# Substitutions in a minibinder against the ribonuclease P protein component

The target was the ribonuclease P protein component from Ktedonobacteria.

Target sequence: MRLRRSRDFQRIRQQGRSVASRLLVLAWAPTESDQVRVGFVVSRRIFKLATQRNRLKRLLSEAIRPCLPRLRSVDLVLIPRREALEADLQTLKAELQVLLRRARLLLANEASGRQRPAGSVHKGR

Starting binder sequence: MDEEKLDRLYEAFDKFMKDNIDLYAFFMTEDAEEVLKKVLEKAKDYSLEEVMEELAKKSGDENFEEKLKEHAGKNPEGLKELEEEFEKIKKENQ

Structure prediction before any mutation:
Amino acid sequence: MRLRRSRDFQRIRQQGRSVASRLLVLAWAPTESDQVRVGFVVSRRIFKLATQRNRLKRLLSEAIRPCLPRLRSVDLVLIPRREALEADLQTLKAELQVLLRRARLLLANEASGRQRPAGSVHKGR
Amino acid sequence: MDEEKLDRLYEAFDKFMKDNIDLYAFFMTEDAEEVLKKVLEKAKDYSLEEVMEELAKKSGDENFEEKLKEHAGKNPEGLKELEEEFEKIKKENQ
Repeated sequence: MRLRRSRDFQRIRQQGRSVASRLLVLAWAPTESDQVRVGFVVSRRIFKLATQRNRLKRLLSEAIRPCLPRLRSVDLVLIPRREALEADLQTLKAELQVLLRRARLLLANEASGRQRPAGSVHKGR
Repeated sequence: MDEEKLDRLYEAFDKFMKDNIDLYAFFMTEDAEEVLKKVLEKAKDYSLEEVMEELAKKSGDENFEEKLKEHAGKNPEGLKELEEEFEKIKKENQ
């Protein structure tokens, strides 16, 4: 599920919390749904080329995708900092894991406690 | 609209806000950029305080202006640098 509406981002600012690392800011708030929704904020002033912004959105989407079955149901926004411009997928995944843990967004049976085979949580695919 | 002046103004605020993640999370949004665009495009001579009020209104966070004031109080040198660049940009905008 993707966050796209301005009012959803406004609600996260009003009701939510955030943590940051060198490459990323992670902001989140409770959601009305029982599923995670993910949004991306990639500044046009920091990342001047459309190819840069599209690459960062793709990388961040791929970095968060494996985490989704293991997350609490929240509205989540990923915001790359200037230092993320040259980051690769593995680096973004590593920082994202640190931020998710600090935000306490990982379910109690975290990554090592894997739910059933295939990582399926019904329809979160 | 002068994109170079917008970039400079944005960079000045970015430098000021980046150490406070709550302010920074909003500042990275298109809503914050639109406020800075309005400031540069309007005939009215905005003060820095008025720009911060507009950012607070757009943020939707009732406590945003207070957070800005607290951050500025803890970072008077950063505030001074922001104000100096803002006034320089305004002068060039005439």

All structures and binding effects described here were predicted by computation, and none was measured.

## Glutamate, isoleucine, leucine and isoleucine in place of Asp7, Tyr10, Ala25 and Asp31

With these four substitutions in the starting binder, the first template, predicted affinity fell. Binder Asp7 had formed salt bridges with target Arg45 and Lys48, Tyr10 had hydrogen-bonded to target Ser43, and Asp31 had engaged target Ser6 and Arg13. Isoleucine cannot supply such polar contacts, but the design could not be placed reliably on the target, and no single substitution could be blamed.

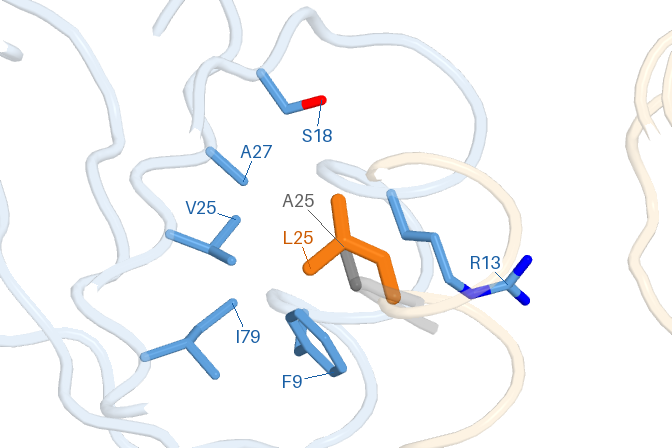
Leucine in place of binder Ala25 near target Val25 and Ile79, with the old side chain gray, the new one orange and target residues blue. Only one of the repeated predictions is pictured each time, with dashes for its possible hydrogen bonds; a bond that most other predictions lack is treated as absent in the text.

## Proline in place of Asp61

Proline at this loop position was computed to be strongly unfavorable. Binder Asp61 had only grazed target Arg13 and Gln14, so its contacts explained little, and the new complex was too uncertain to interpret. Proline restricts the backbone and may have distorted the neighboring Ser59 and Gly60, which made backbone hydrogen bonds with those target residues.

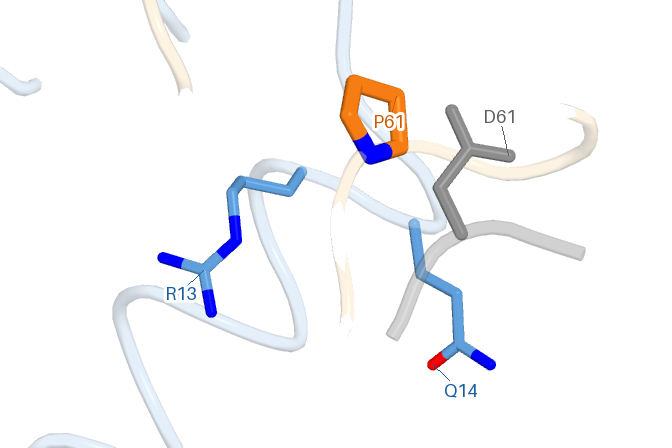
Proline in place of binder Asp61, overlaid on the template's pose near target Arg13 and Gln14.

## Glutamate in place of Asp31

Predicted affinity was essentially unchanged. Binder Asp31 had made a hydrogen bond to target Ser6 and a salt bridge with target Arg13, whereas the longer glutamate merely brushed the serine. Binder Tyr10 also lost its packing against target Ile46. These losses did not explain the neutral result, and the template was kept.

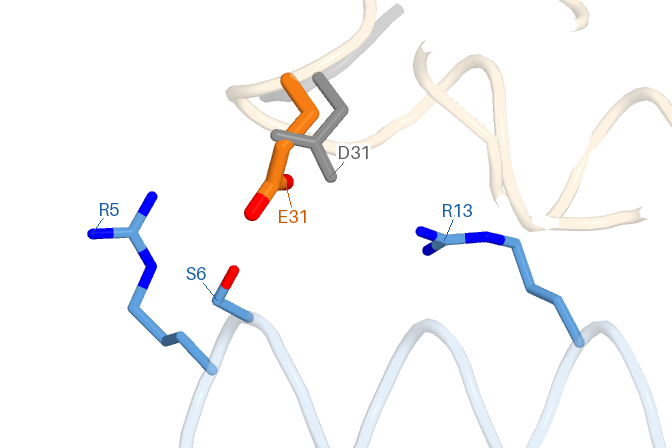
Glutamate in place of binder Asp31, with target Arg5, Ser6 and Arg13.

## Alanine in place of Asp31

This design came out far behind in the prediction. Alanine removed the carboxylate that had engaged target Ser6 and Arg13, and no dependable binding mode emerged. Since glutamate had given up the same bonds harmlessly, negative charge near this arginine-rich surface may have mattered more than either bond.

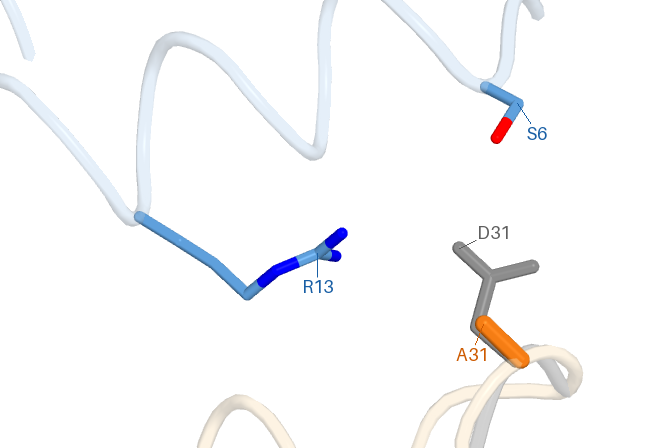
Alanine in place of binder Asp31, overlaid on the template's pose beside target Ser6 and Arg13.

## Histidine, lysine, isoleucine and leucine in place of Tyr10, Glu11, Ala25 and Met52

Together, these substitutions raised predicted affinity. Binder Ala25 had scarcely reached target strand residues Val25 and Ile79, whereas isoleucine packed against both and against target Arg13. His10 preserved the packing on target Arg45 and Ile46 without tyrosine's hydrogen bond. Lys11 gave up a salt bridge with target Arg82, and position 52 remained without a steady target contact. Elsewhere, binder Asp22 lost its hydrogen bond to target Ser18, and Asp31 its salt bridge with target Arg13.

Better nonpolar packing plausibly outweighed the polar losses, although no substitution was tested alone. This design became the template.

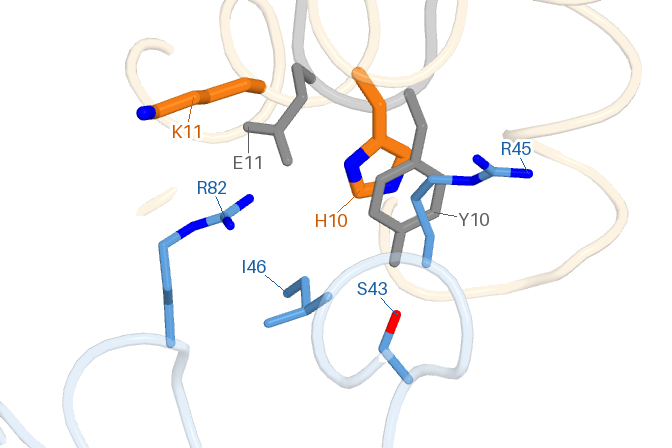
Histidine and lysine in place of binder Tyr10 and Glu11, with target Ser43, Arg45, Ile46 and Arg82.

## Glutamate in place of Asp31 on the new template

This time the substitution was computed to be unfavorable. Neither acid held a steady target contact, but binder Tyr24 lost its packing against target Arg81, suggesting an indirect effect. Tolerance on one template had not carried over to the next.

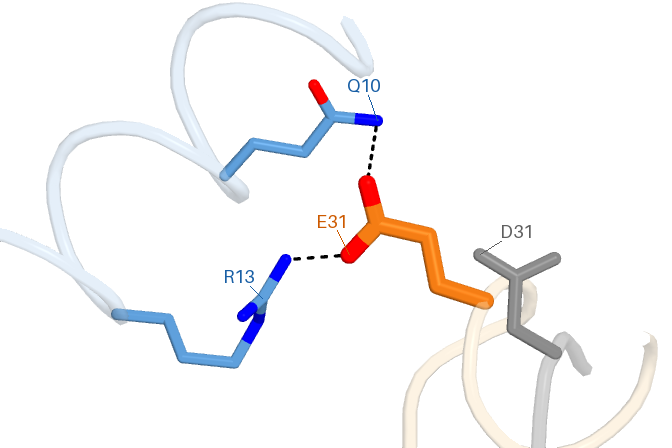
Glutamate in place of binder Asp31, with target Gln10 and Arg13.

## Threonine in place of Glu3

Predicted affinity fell sharply. Glu3, in the binder's first helix, had formed a salt bridge with target Arg45, which the short, neutral threonine hardly reached. That basic loop apparently favored an acidic partner here.

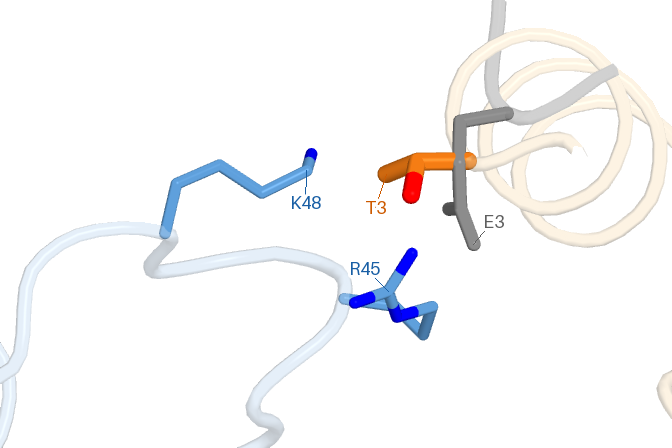
Threonine in place of binder Glu3, with target Arg45 and Lys48.

## Tyrosine, alanine, glycine and lysine in place of His10, Ile25, Thr29 and Glu84

The prediction put this combination far behind the template, with no trustworthy arrangement of the complex. Returning to alanine removed the bulk that had met target Arg13, Val25 and Ile79. Binder Thr29 and Glu84 had made little or no contact, but glycine could have loosened a loop, and lysine added positive charge against a basic target. These effects could not be separated from one another or from the return to Tyr10.

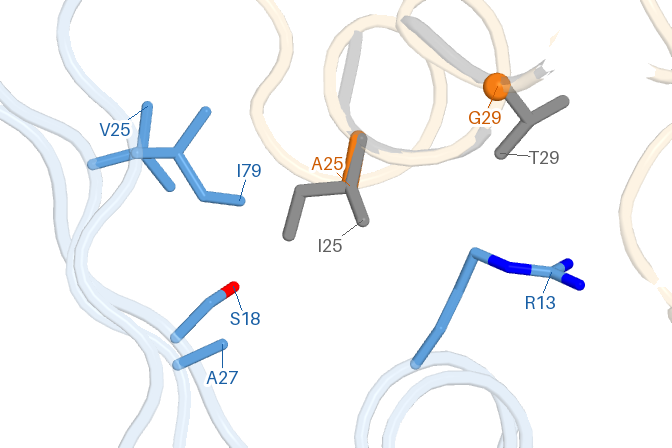
Alanine and glycine in place of binder Ile25 and Thr29, overlaid on the template's pose near target Arg13, Val25 and Ile79.

## Tryptophan in place of Glu62

Tryptophan here was computed to be highly unfavorable. Binder Glu62 lay in a loop with no lasting target contact, and the design's placement was uncertain, so contacts offered no explanation. Lost negative charge or a disturbed loop were both possible causes.

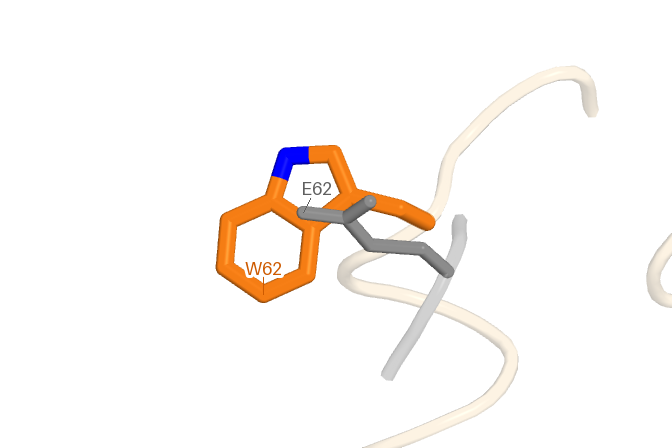
Tryptophan in place of binder Glu62, with no target residue close enough to be drawn.

## Phenylalanine, alanine, aspartate and asparagine in place of Tyr24, Ile25, Phe26 and Ala43

A large fall in predicted affinity followed. In the binder's second helix, Tyr24, Ile25 and Phe26 had together covered target Arg13, Val25, Ile79 and Arg81, while loop residue Ala43 had no steady partner. Trimming three adjacent side chains probably weakened this packing, though no reliable model of the complex confirmed it.

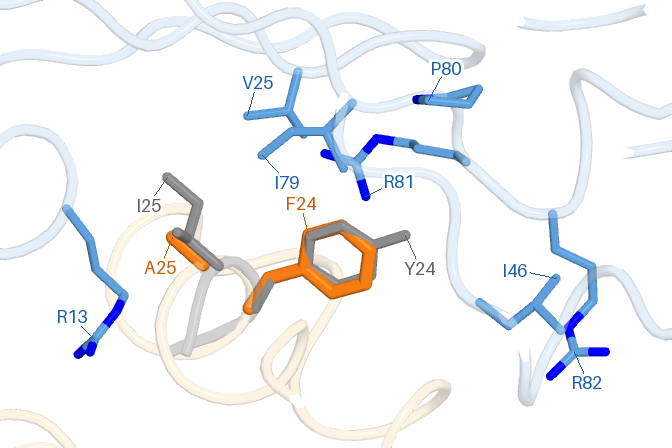
Phenylalanine and alanine in place of binder Tyr24 and Ile25, overlaid on the template's pose near target Arg13, Val25, Ile79 and Arg81.

## Serine, glutamine, tryptophan and tryptophan in place of Asp14, Lys18, Tyr24 and Ser59

This design finished far behind in the prediction, its binding geometry unresolved. Binder Asp14 and Lys18 had formed salt bridges with target Arg82 and Glu83, which neutral residues could not reproduce. The tryptophans may also have crowded the sites where Tyr24 had met target Val25 and Arg81 and Ser59 had met target Arg13. Each substitution's share remained unknown.

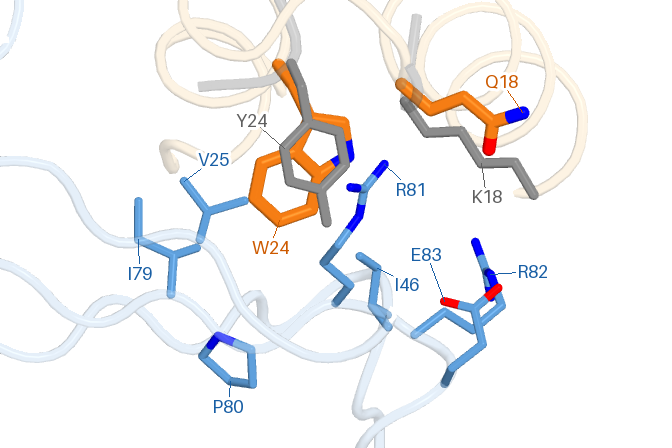
Glutamine and tryptophan in place of binder Lys18 and Tyr24, with target Val25, Arg81, Arg82 and Glu83.

## Glutamate in place of Asp14

Lengthening this acid was computed to be favorable. Glutamate kept the salt bridge with target Arg82 and added packing against target Ile46, while binder Ser59 gained a backbone hydrogen bond with target Gln14. The extra methylene seemingly supplied nonpolar contact without sacrificing the charge pair. Glu14 was carried forward in the template.

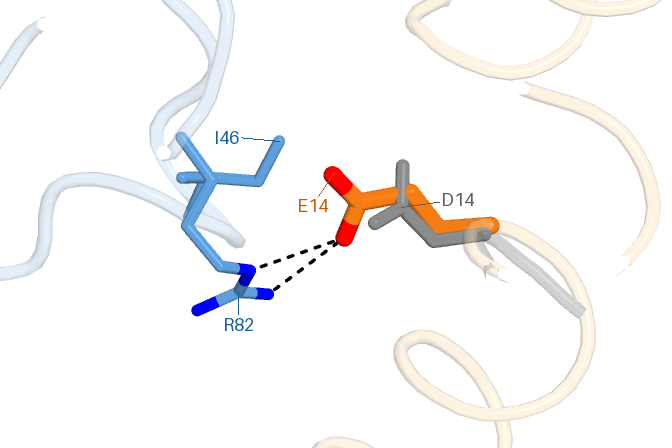
Glutamate in place of binder Asp14, with target Ile46 and Arg82.

## Methionine in place of Ile25

Predicted affinity rose. Methionine retained isoleucine's contacts with target Arg13, Val25 and Ile79 and also reached target Ser18. Its longer, unbranched side chain probably fitted the face of the target's strands more fully. This design became the template.

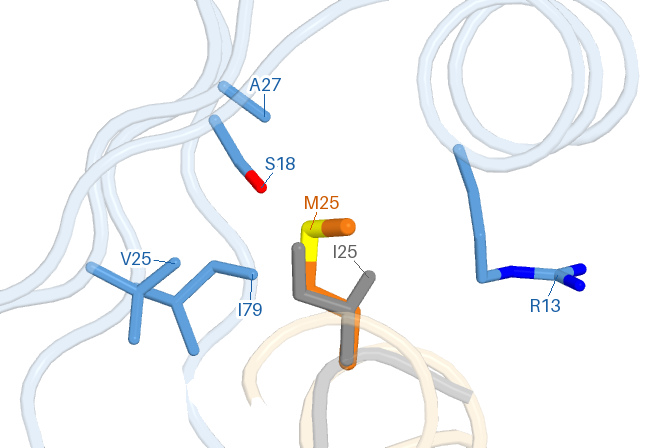
Methionine in place of binder Ile25, with target Arg13, Ser18, Val25 and Ile79.

## Leucine in place of Lys18

The design came out level with the template in the prediction. Binder Lys18 had made a backbone hydrogen bond with target Arg81, whereas leucine packed against target Ala20 and Arg81, and the binder shifted. Gains included a salt bridge from Glu14 to target Arg81, but Ile21 left target Val19 and Ala20, and Tyr24 left target Arg81. The exchanges appeared to cancel, and Lys18 was retained.

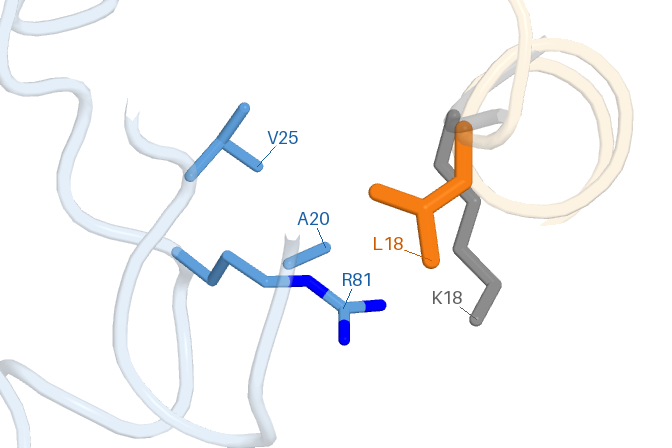
Leucine in place of binder Lys18, with the template overlaid on the new pose near target Ala20, Val25 and Arg81.

## Glutamine in place of His10

With glutamine here, predicted affinity fell steeply. Binder His10 had rested against target Arg45 and Ile46, but glutamine kept only the arginine. Binder Glu3, Leu6 and Asp7 all lost their contacts with target Arg45, although Phe27 gained a backbone hydrogen bond to it. A ring, whether histidine or the earlier tyrosine, may have helped seat the first helix on this target loop.

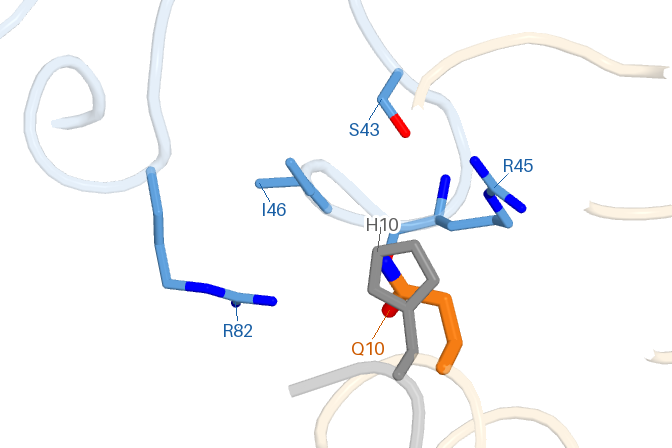
Glutamine in place of binder His10, with target Ser43, Arg45, Ile46 and Arg82.

## Glutamate in place of Phe26

This substitution was computed to be strongly unfavorable. Glutamate kept phenylalanine's packing against target Arg13 and even added a salt bridge. However, binder Met25 lost contact with target Ser18 and Val25, and Ile21 traded target Val19 for target Val25. The new charge pair apparently could not repay the disturbed packing nearby.

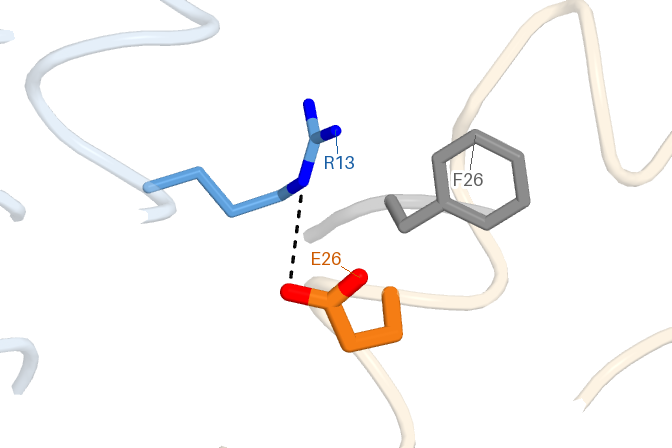
Glutamate in place of binder Phe26, beside target Arg13.

## Glutamate in place of Met25

The prediction left this design far behind. Glutamate still touched target Arg13 and Ile79 but lacked methionine's contacts with target Ser18 and Val25. Drawing a carboxylate out of water onto this largely nonpolar patch was probably costly as well.

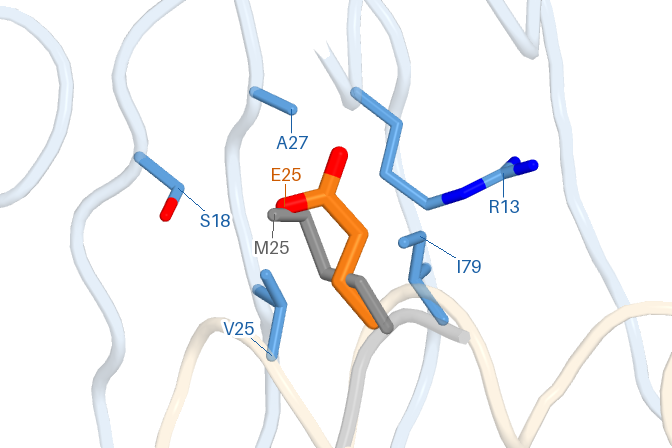
Glutamate in place of binder Met25, with target Arg13, Ser18, Val25 and Ile79.

## The resulting binder and the target's preferences

The best design was the template obtained with methionine in place of Ile25. It differed from the start at His10, Lys11, Glu14, Met25 and Leu52, came out far ahead of it in the prediction, and had a confidently modelled interface.

Final binder sequence: MDEEKLDRLHKAFEKFMKDNIDLYMFFMTEDAEEVLKKVLEKAKDYSLEEVLEELAKKSGDENFEEKLKEHAGKNPEGLKELEEEFEKIKKENQ

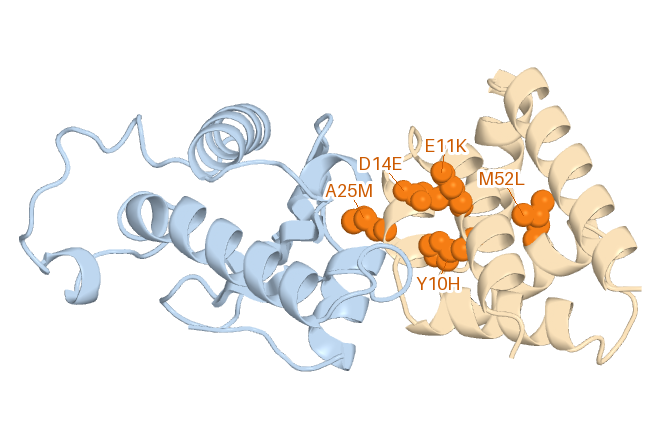
The whole final complex, with the target pale blue, the binder pale orange and side chains that differ from the start as orange spheres.

The predictions favored acids on the binder's first helix facing the target's basic loops: Glu3 and Asp7 at target Arg45, and the longer acid at position 14 spanning target Arg82 and Ile46. A ring at position 10 appeared to support this arrangement. Binder Glu30 and Glu33 added salt bridges with target Arg44 and Arg45, while Ser59 and Gly60 made backbone hydrogen bonds at target Arg13 and Gln14.

On the second helix, the predictions favored nonpolar and aromatic side chains. Ile21, Tyr24, Met25 and Met28 covered the target's strands, and Phe26 lay against target Arg13, with flexible methionine preferred to isoleucine at position 25. The predictions argued against glutamate at binder position 25 or 26, threonine at 3, glutamine at 10, proline at 61 and tryptophan at 62. Added negative charge was thus not enough, even against so basic a target, when it came at the expense of packing.